Changing a minibinder against GreAB, mutant by mutant

The target is transcription elongation factor GreAB from Ectothiorhodospiraceae.

Target sequence: MTLESFAPLSRFDVARLESVLSRYAEGSARASHLLELANRIHTGDHADPVVMPRDVVTMNSTVILTNVAAGRQFRCTLVFPHAADSSTGAVSVLAPLGAALLGTRVGNTFEVAIPSGSCKYRVDELVFQPEAVRRYDL

Starting binder sequence: SSEESKKELENVMKQARNVKKHPNENKNPPIDLIAVKFLIPMLKELIEEFKDDEEANKMLKEILEEAKKMKKEVEKKIKEEEEEAEENQ

Predicted starting complex, target first:
């Protein structure tokens, strides 16, 4: 093991994501971002919500991100599909940004595939993490 | 094929290699199945997209057959675990 720590996913999130992703996989033709997410769930560590690190983006977390190329910050909340709402900044975990955001740590940069290529984001702040406030039911 | 198609091909090949690694060996067969479920339809689309690239097309078809085999193996493991649970009741 290197000196670097790996970011686990919440076991509670993984259980709910299994159902959502399995259902979506049967209907999706072009879902490389979801294949990438499924592989991270497949190969990564899973942790109990109680011991989740406080700097990891989990389901229902609210973050401030920077679009690195544009230099602009924006706020979004990572949600399950039924709660997605662009007017409130609620981004579905099934969308390219949401799928890539799950499991990142504050300070990380990550890339999101878009039709014109890719877009790089940085996680500036984790404004709300359910686990940090003992909301293990979110 | 365009550069976008070549990048997608490269990414799918990378993801296929990740699926071929031993699954998280003692964790969750239903979760292991999800990655294969996404991979198979993407391979079928790429096979059609690269039908005129004989080398890429052949490689994609071989990977597709391996992915189908993996799917059956994971499904068999799920069935075996269900049968073990029933026997232990």
């Amino acid at each position: 093991m290197t000196l670097e720590s790996f970011a686990p996913l919440s076991r509670f999130d993984v259980a709910r994501l299994e159902s959502v992703l399995s259902r979506y996989a049967e209907g999706s033709a072009r879902a490389s971002h979801l294949l990438e997410l499924a592989n991270r769930i497949h190969t990564g560590d899973h942790a109990d919500p109680v011991v989740m690190p406080r700097d990891v983006v989990t389901m229902n977390s609210t973050v401030i991100l920077t679009n690195v190329a544009a230099g602009r910050q924006f706020r979004c909340t990572l949600v399950f599909p039924h709660a997605a709402d662009s007017s409130t900044g609620a981004v579905s975990v099934l969308a390219p940004l949401g799928a890539a955001l799950l499991g990142t740590r504050v300070g990380n940069t990550f890339e999101v595939a878009i039709p014109s290529g890719s877009c790089k984001y940085r996680v500036d702040e984790l404004v709300f993490q359910p686990e940090a406030v003992r909301r293990y039911d979110l | 094929s365009s550069e976008e198609s070549k990048k997608e091909l490269e990414n799918v090949m990378k993801q296929a290699r990740n699926v071929k690694k031993h699954p998280n060996e003692n964790k969750n067969p239903p979760i292991d199945l999800i990655a294969v479920k996404f991979l198979i339809p993407m391979l079928k689309e790429l096979i059609e997209e690269f039908k005129d690239d004989e080398e890429a097309n052949k490689m994609l078809k071989e990977i597709l057959e391996e992915a189908k085999k993996m799917k059956k193996e994971v499904e068999k493991k799920i069935k075996e675990e269900e049968e073990e649970a029933e026997e232990n009741q």

All structures and binding outcomes described here are computed, not measured.

The first mutant, N11I, replaces the binder's Asn11, which hydrogen bonds from helix 1 to target Glu36. It is predicted to bind more weakly than the starting design, which remains the current lead. No reliable pose emerges, so although isoleucine cannot make that bond, the cause is uncertain.

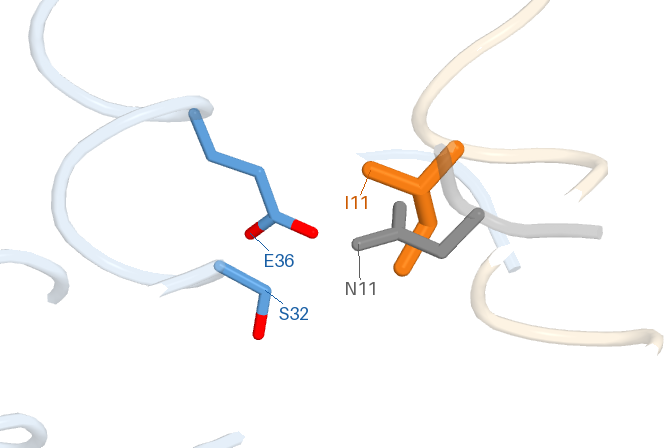
N11I near target Ser32 and Glu36, with the old side chain gray, the new one orange and target residues blue. Dashes in these pictures mark polar contacts in a single prediction; some don't hold up in repeat predictions, and the text doesn't count them.

N11Y+P23N changes the same asparagine along with Pro23, which grazes target His42. Predicted binding is far weaker, and the pair is dropped. The binder cannot be placed with confidence, and either change could be responsible.

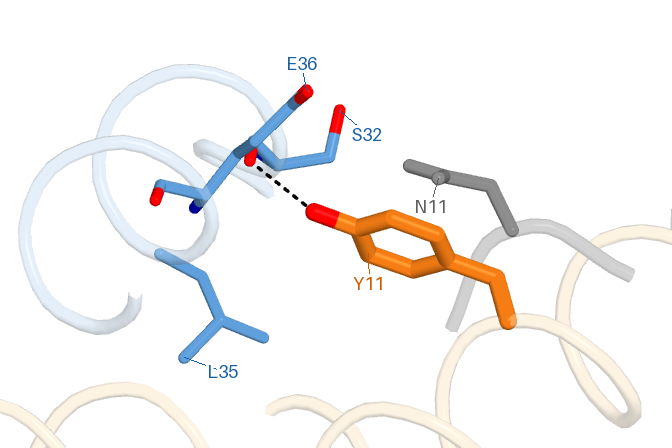
N11Y beside target Ser32, Leu35 and Glu36.

E8Y alters a helix 1 glutamate that lies against target Arg30 and forms a salt bridge with it. The mutant is predicted to bind more weakly and is set aside. Its pose is uncertain, but losing the negative charge opposite the arginine is a plausible cost.

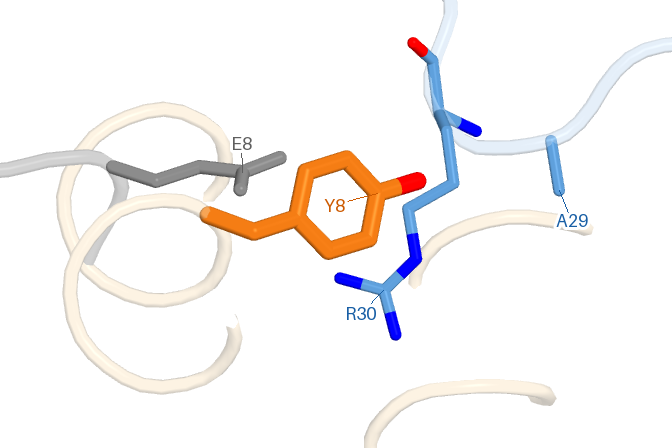
E8Y beside target Ala29 and Arg30.

In helix 2, I34A shortens a side chain that rests on target Glu18 and Leu21. This mutant is predicted to bind far more weakly, so Ile34 stays. There is no dependable pose to inspect, though alanine is probably too small to cover that stretch of target helix.

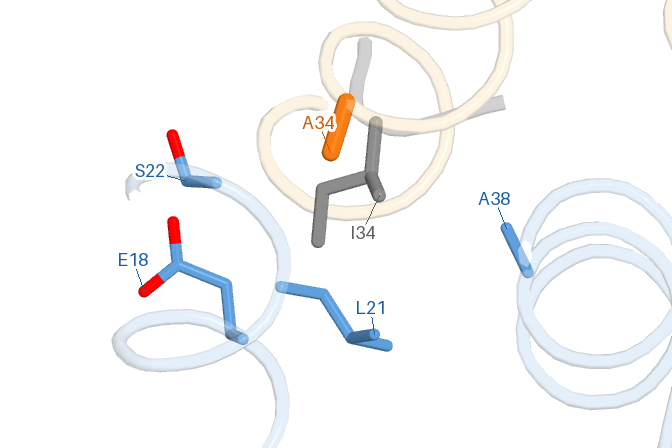
I34A laid onto the earlier design's pose, with target Glu18, Leu21, Ser22 and Ala38.

P41N replaces a helix 2 proline that only brushes target Ser28. The result is predicted to bind more tightly and becomes the current lead. Asn41 hydrogen bonds to the backbone of target Ala25, while binder Asn18, Val19 and Met42 gain contacts with target Asn39, His42 and Arg30, respectively. Both the new bond and the removal of a proline from a helix may help.

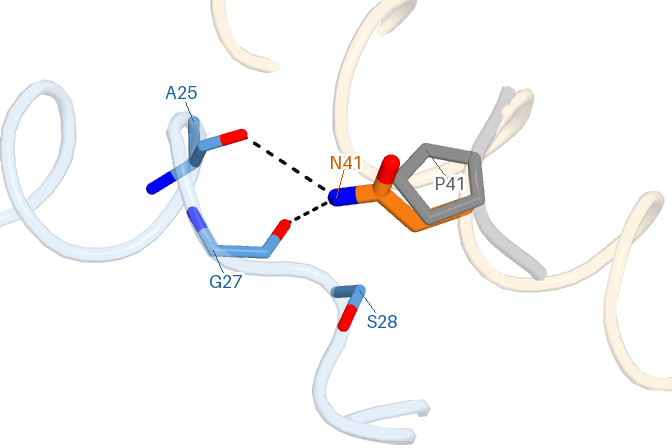
P41N with target Ala25, Gly27 and Ser28.

E49D shortens the helix 2 glutamate at position 49, another salt bridge partner of target Arg30. Binding is predicted to be tighter, and the change is carried forward. Asp49 keeps the bridge, while binder Phe38 loses contact with target Leu21. A shorter acid may give up less freedom on pairing, but the contacts do not clearly explain the gain.

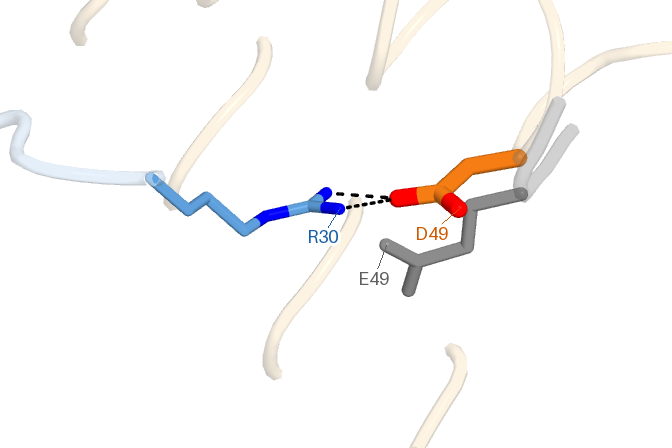
E49D opposite target Arg30.

N28H changes a binder loop residue in marginal contact with target Val14 and Glu18. Predicted binding is about the same, so the current lead stands. His28 skims those residues and target His46, and binder Phe38 regains target Leu21. The histidine seems to engage too lightly to matter here.

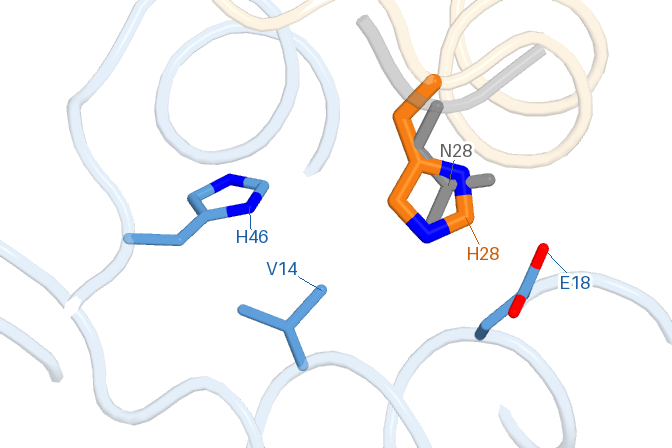
N28H near target Val14, Glu18 and His46.

D49Y puts an aromatic ring in place of the aspartate paired with target Arg30. The mutant is predicted to bind more weakly, and Asp49 is retained. Tyr49 makes no lasting target contact, although binder Phe38 again reaches target Leu21. Since both acids form the bridge, charge is probably what this position contributes.

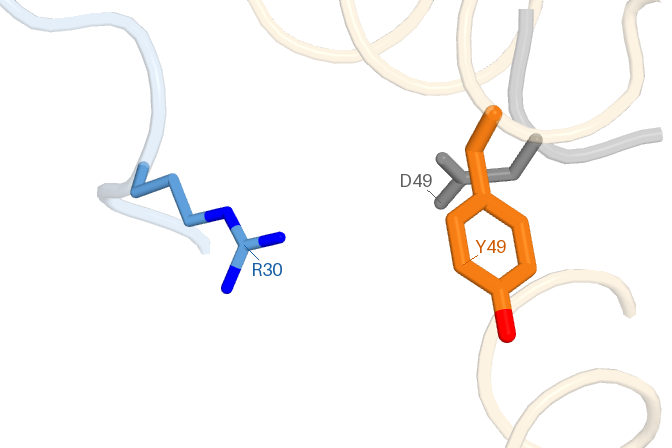
D49Y opposite target Arg30.

P30R+K68L changes Pro30, which sits against target Glu18 from helix 2, and Lys68 in helix 3, which has no stable target contact. This pair is predicted to bind more tightly and gives the new current lead. The binder's Arg30 still lies against Glu18, and Leu68 stays off the target. Elsewhere, binder Asn28 hydrogen bonds to Glu18, while Pro23 and Phe38 meet target Thr43 and Leu21, respectively. The interface may settle more closely, but neither change can be credited alone.

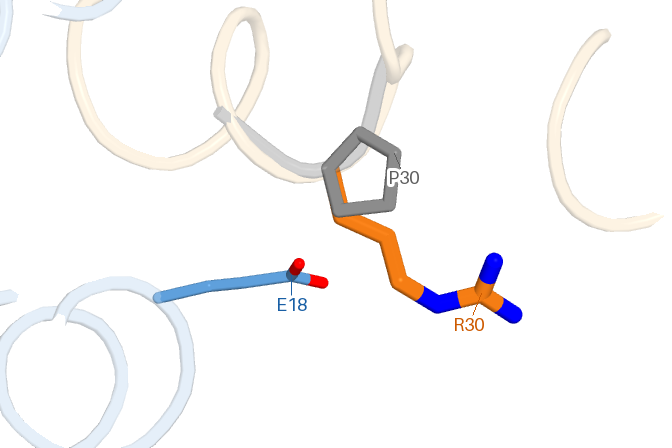
P30R beside target Glu18.

P23F replaces the helix 1 proline now touching target Thr43. Tighter binding is predicted, and the change joins the current lead. Phe23 itself makes no persistent target contact, but neighboring His22 now lies against target His42 and Thr43 and hydrogen bonds to the latter. Backbone bonds from binder Val19 and Lys21 to His42 disappear, as does the contact of binder Arg30 with target Glu18. The benefit is probably indirect, through a repositioned His22.

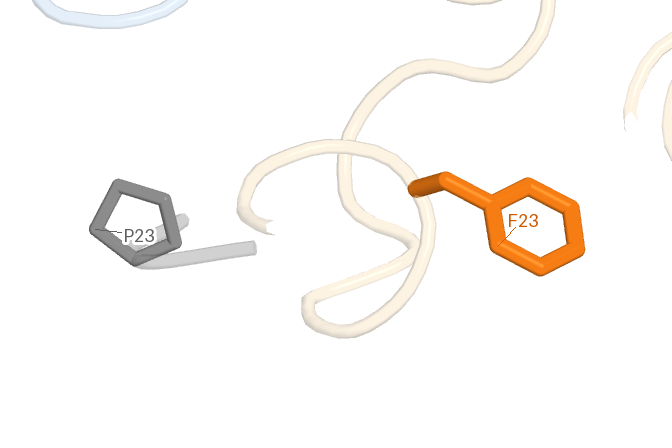
P23F, with the old binder laid onto the new pose and no target residue close enough to draw.

A35K+L39D alters two helix 2 residues: Ala35 lightly touches target Leu35, Ala38 and Asn39, and Leu39 rests on that same leucine. The mutant is predicted to bind far more weakly and is discarded. It has no trustworthy pose. Charges probably suit this largely nonpolar patch poorly, though the two effects cannot be separated.

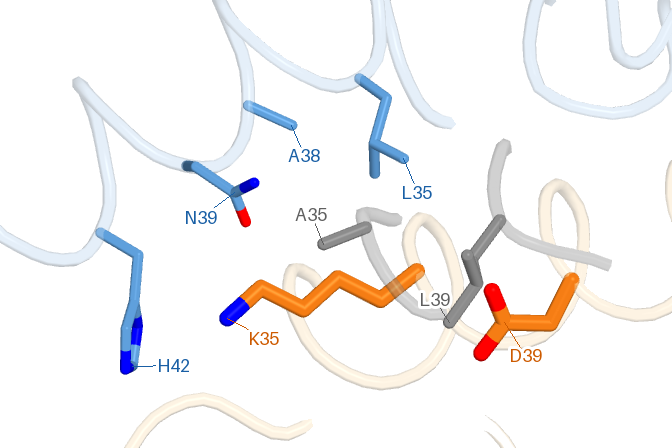
A35K+L39D with target Leu35, Ala38, Asn39 and His42.

N11R+M42Q replaces Asn11, bonded to target Glu36, and helix 2's Met42, which lies across target Arg30, Ala31 and Ser32. Far weaker binding is predicted, and neither change is kept. Arg11 only grazes target Glu36 and Ala113, while Gln42 touches Ala31 and Ser32 and bonds to the Ala31 backbone. Binder Glu8 trades its salt bridge for a hydrogen bond to Ser32, and His22 loses its bond to target Thr43. These losses may outweigh the new bonds, whichever change causes them.

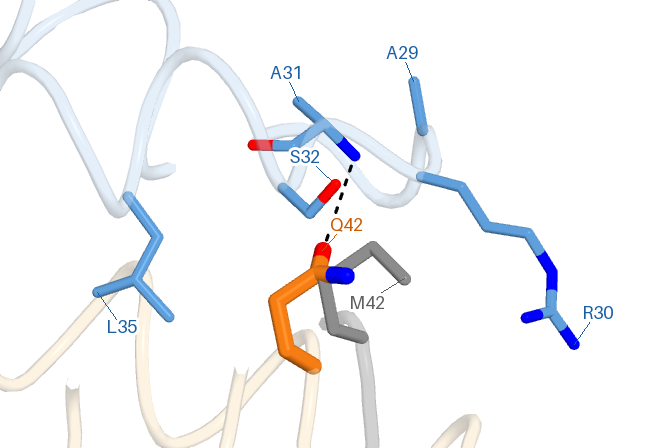
M42Q among target Ala29, Arg30, Ala31, Ser32 and Leu35.

N28H+E45G changes loop residue Asn28, now just brushing target Glu18 and His42, and helix 2's Glu45, which leans on target Arg30 in a salt bridge. The combination is predicted to bind more tightly and becomes the current lead. His28 nestles against target His42 and His46, and Gly45 makes a backbone hydrogen bond with target Arg30. Binder His22 gains a bond to target Asn39 while packing less against Thr43, and Asn41 shifts its bond from the backbone of target Ala25 to that of Ala29. N28H alone was neutral earlier, so the gain may come from Gly45, the pairing or the altered surroundings of His28.

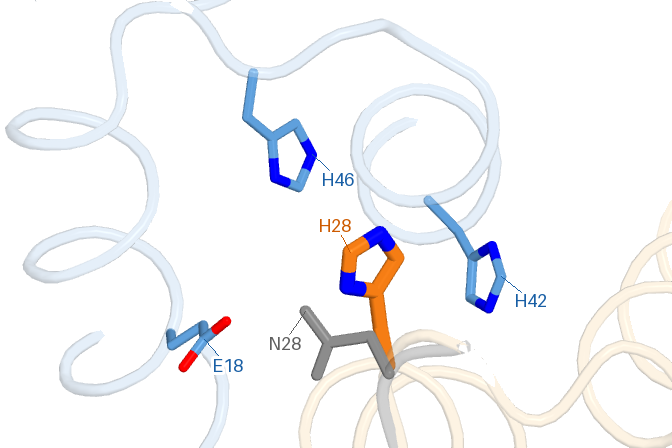
N28H with target Glu18, His42 and His46.

I34G removes the side chain that covers target Glu18, Leu21 and Ser22. The mutant is predicted to bind far more weakly than the current lead and is dropped. Gly34 scarcely reaches target Ser22 and Ala25, and added packing by binder Arg30 and Ile31 does not compensate. Together with I34A, this suggests a need for nonpolar bulk here.

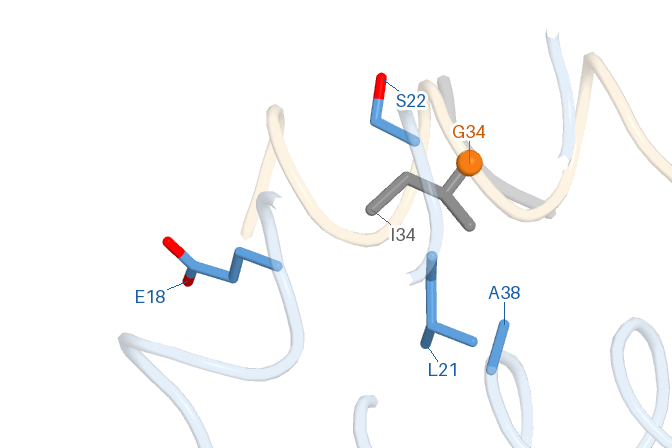
I34G facing target Glu18, Leu21, Ser22 and Ala38.

N11I is now made in the current lead, where Asn11 still bonds to target Glu36. Predicted binding is essentially unchanged, and Asn11 stays. Ile11 rests against Glu36 without the hydrogen bond. The same change was unfavorable in the starting design, so contacts gained since then may make this bond dispensable.

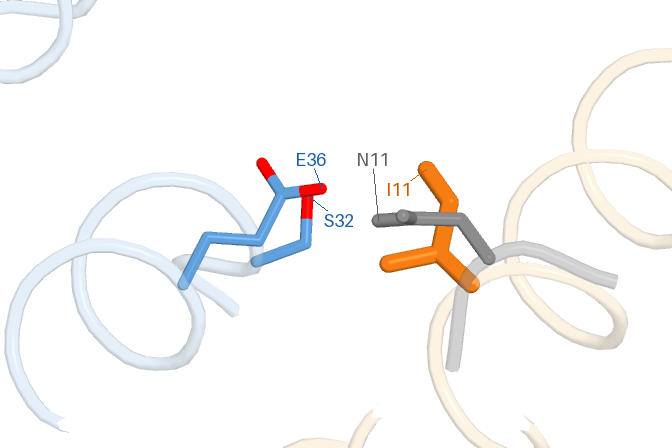
N11I beside target Ser32 and Glu36.

Q15F replaces a helix 1 glutamine that lies on target Leu35 and Glu36 and makes side-chain and backbone hydrogen bonds with target Asn39. The prediction is far weaker binding, so the change is left out. Phe15 touches Leu35 and Asn39 but forms neither bond. Binder Asn11 and His22 also lose their bonds to Glu36 and Asn39, respectively. The ring appears to disrupt a polar network that extra packing elsewhere cannot replace.

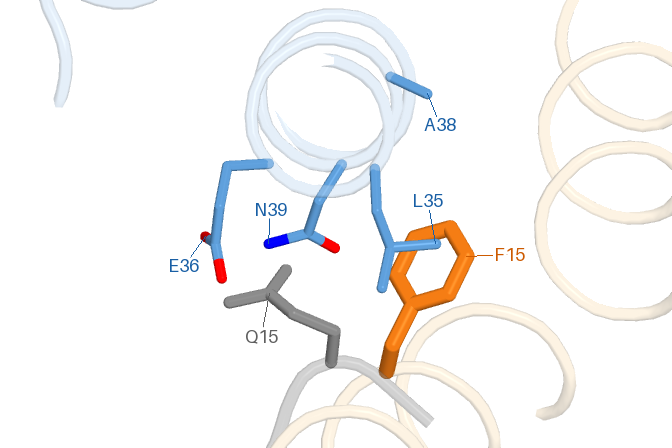
Q15F with target Leu35, Glu36, Ala38 and Asn39.

The best design carries P23F+N28H+P30R+P41N+E45G+E49D+K68L. It has a confidently modelled interface and is predicted to bind far more tightly than the starting design.

Final binder sequence: SSEESKKELENVMKQARNVKKHFNENKHPRIDLIAVKFLINMLKGLIEDFKDDEEANKMLKEILEEALKMKKEVEKKIKEEEEEAEENQ

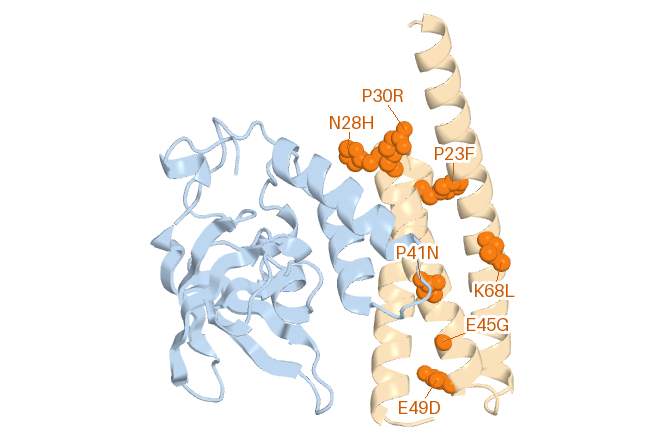
The final complex, with the target pale blue, the binder pale orange and side chains that differ from the start as orange spheres.

Against this target, the predictions favor a nonpolar face on binder helix 2. Ile31, Ile34, Phe38, Leu39 and Met42 cover a surface that includes target Leu21, Ala31, Leu34, Leu35 and Ile41, with the clearest evidence for bulk at position 34. Around that face they favor polar partners: Gln15 and His22 for target Asn39, His28 and Asp32 for target His42, and Asn41 for the loop backbone at target Gly27 and Ala29. Target Arg30 is best matched by acids at binder positions 8 and 49, preferably aspartate at 49, while a backbone bond can serve at 45.

The predictions also favor the mutants that replace helical prolines at binder positions 23, 30 and 41, though the change at 30 is never tested alone. They argue against shrinking Ile34, putting aromatic rings at 8, 15 or 49, and charging positions 35 and 39 together.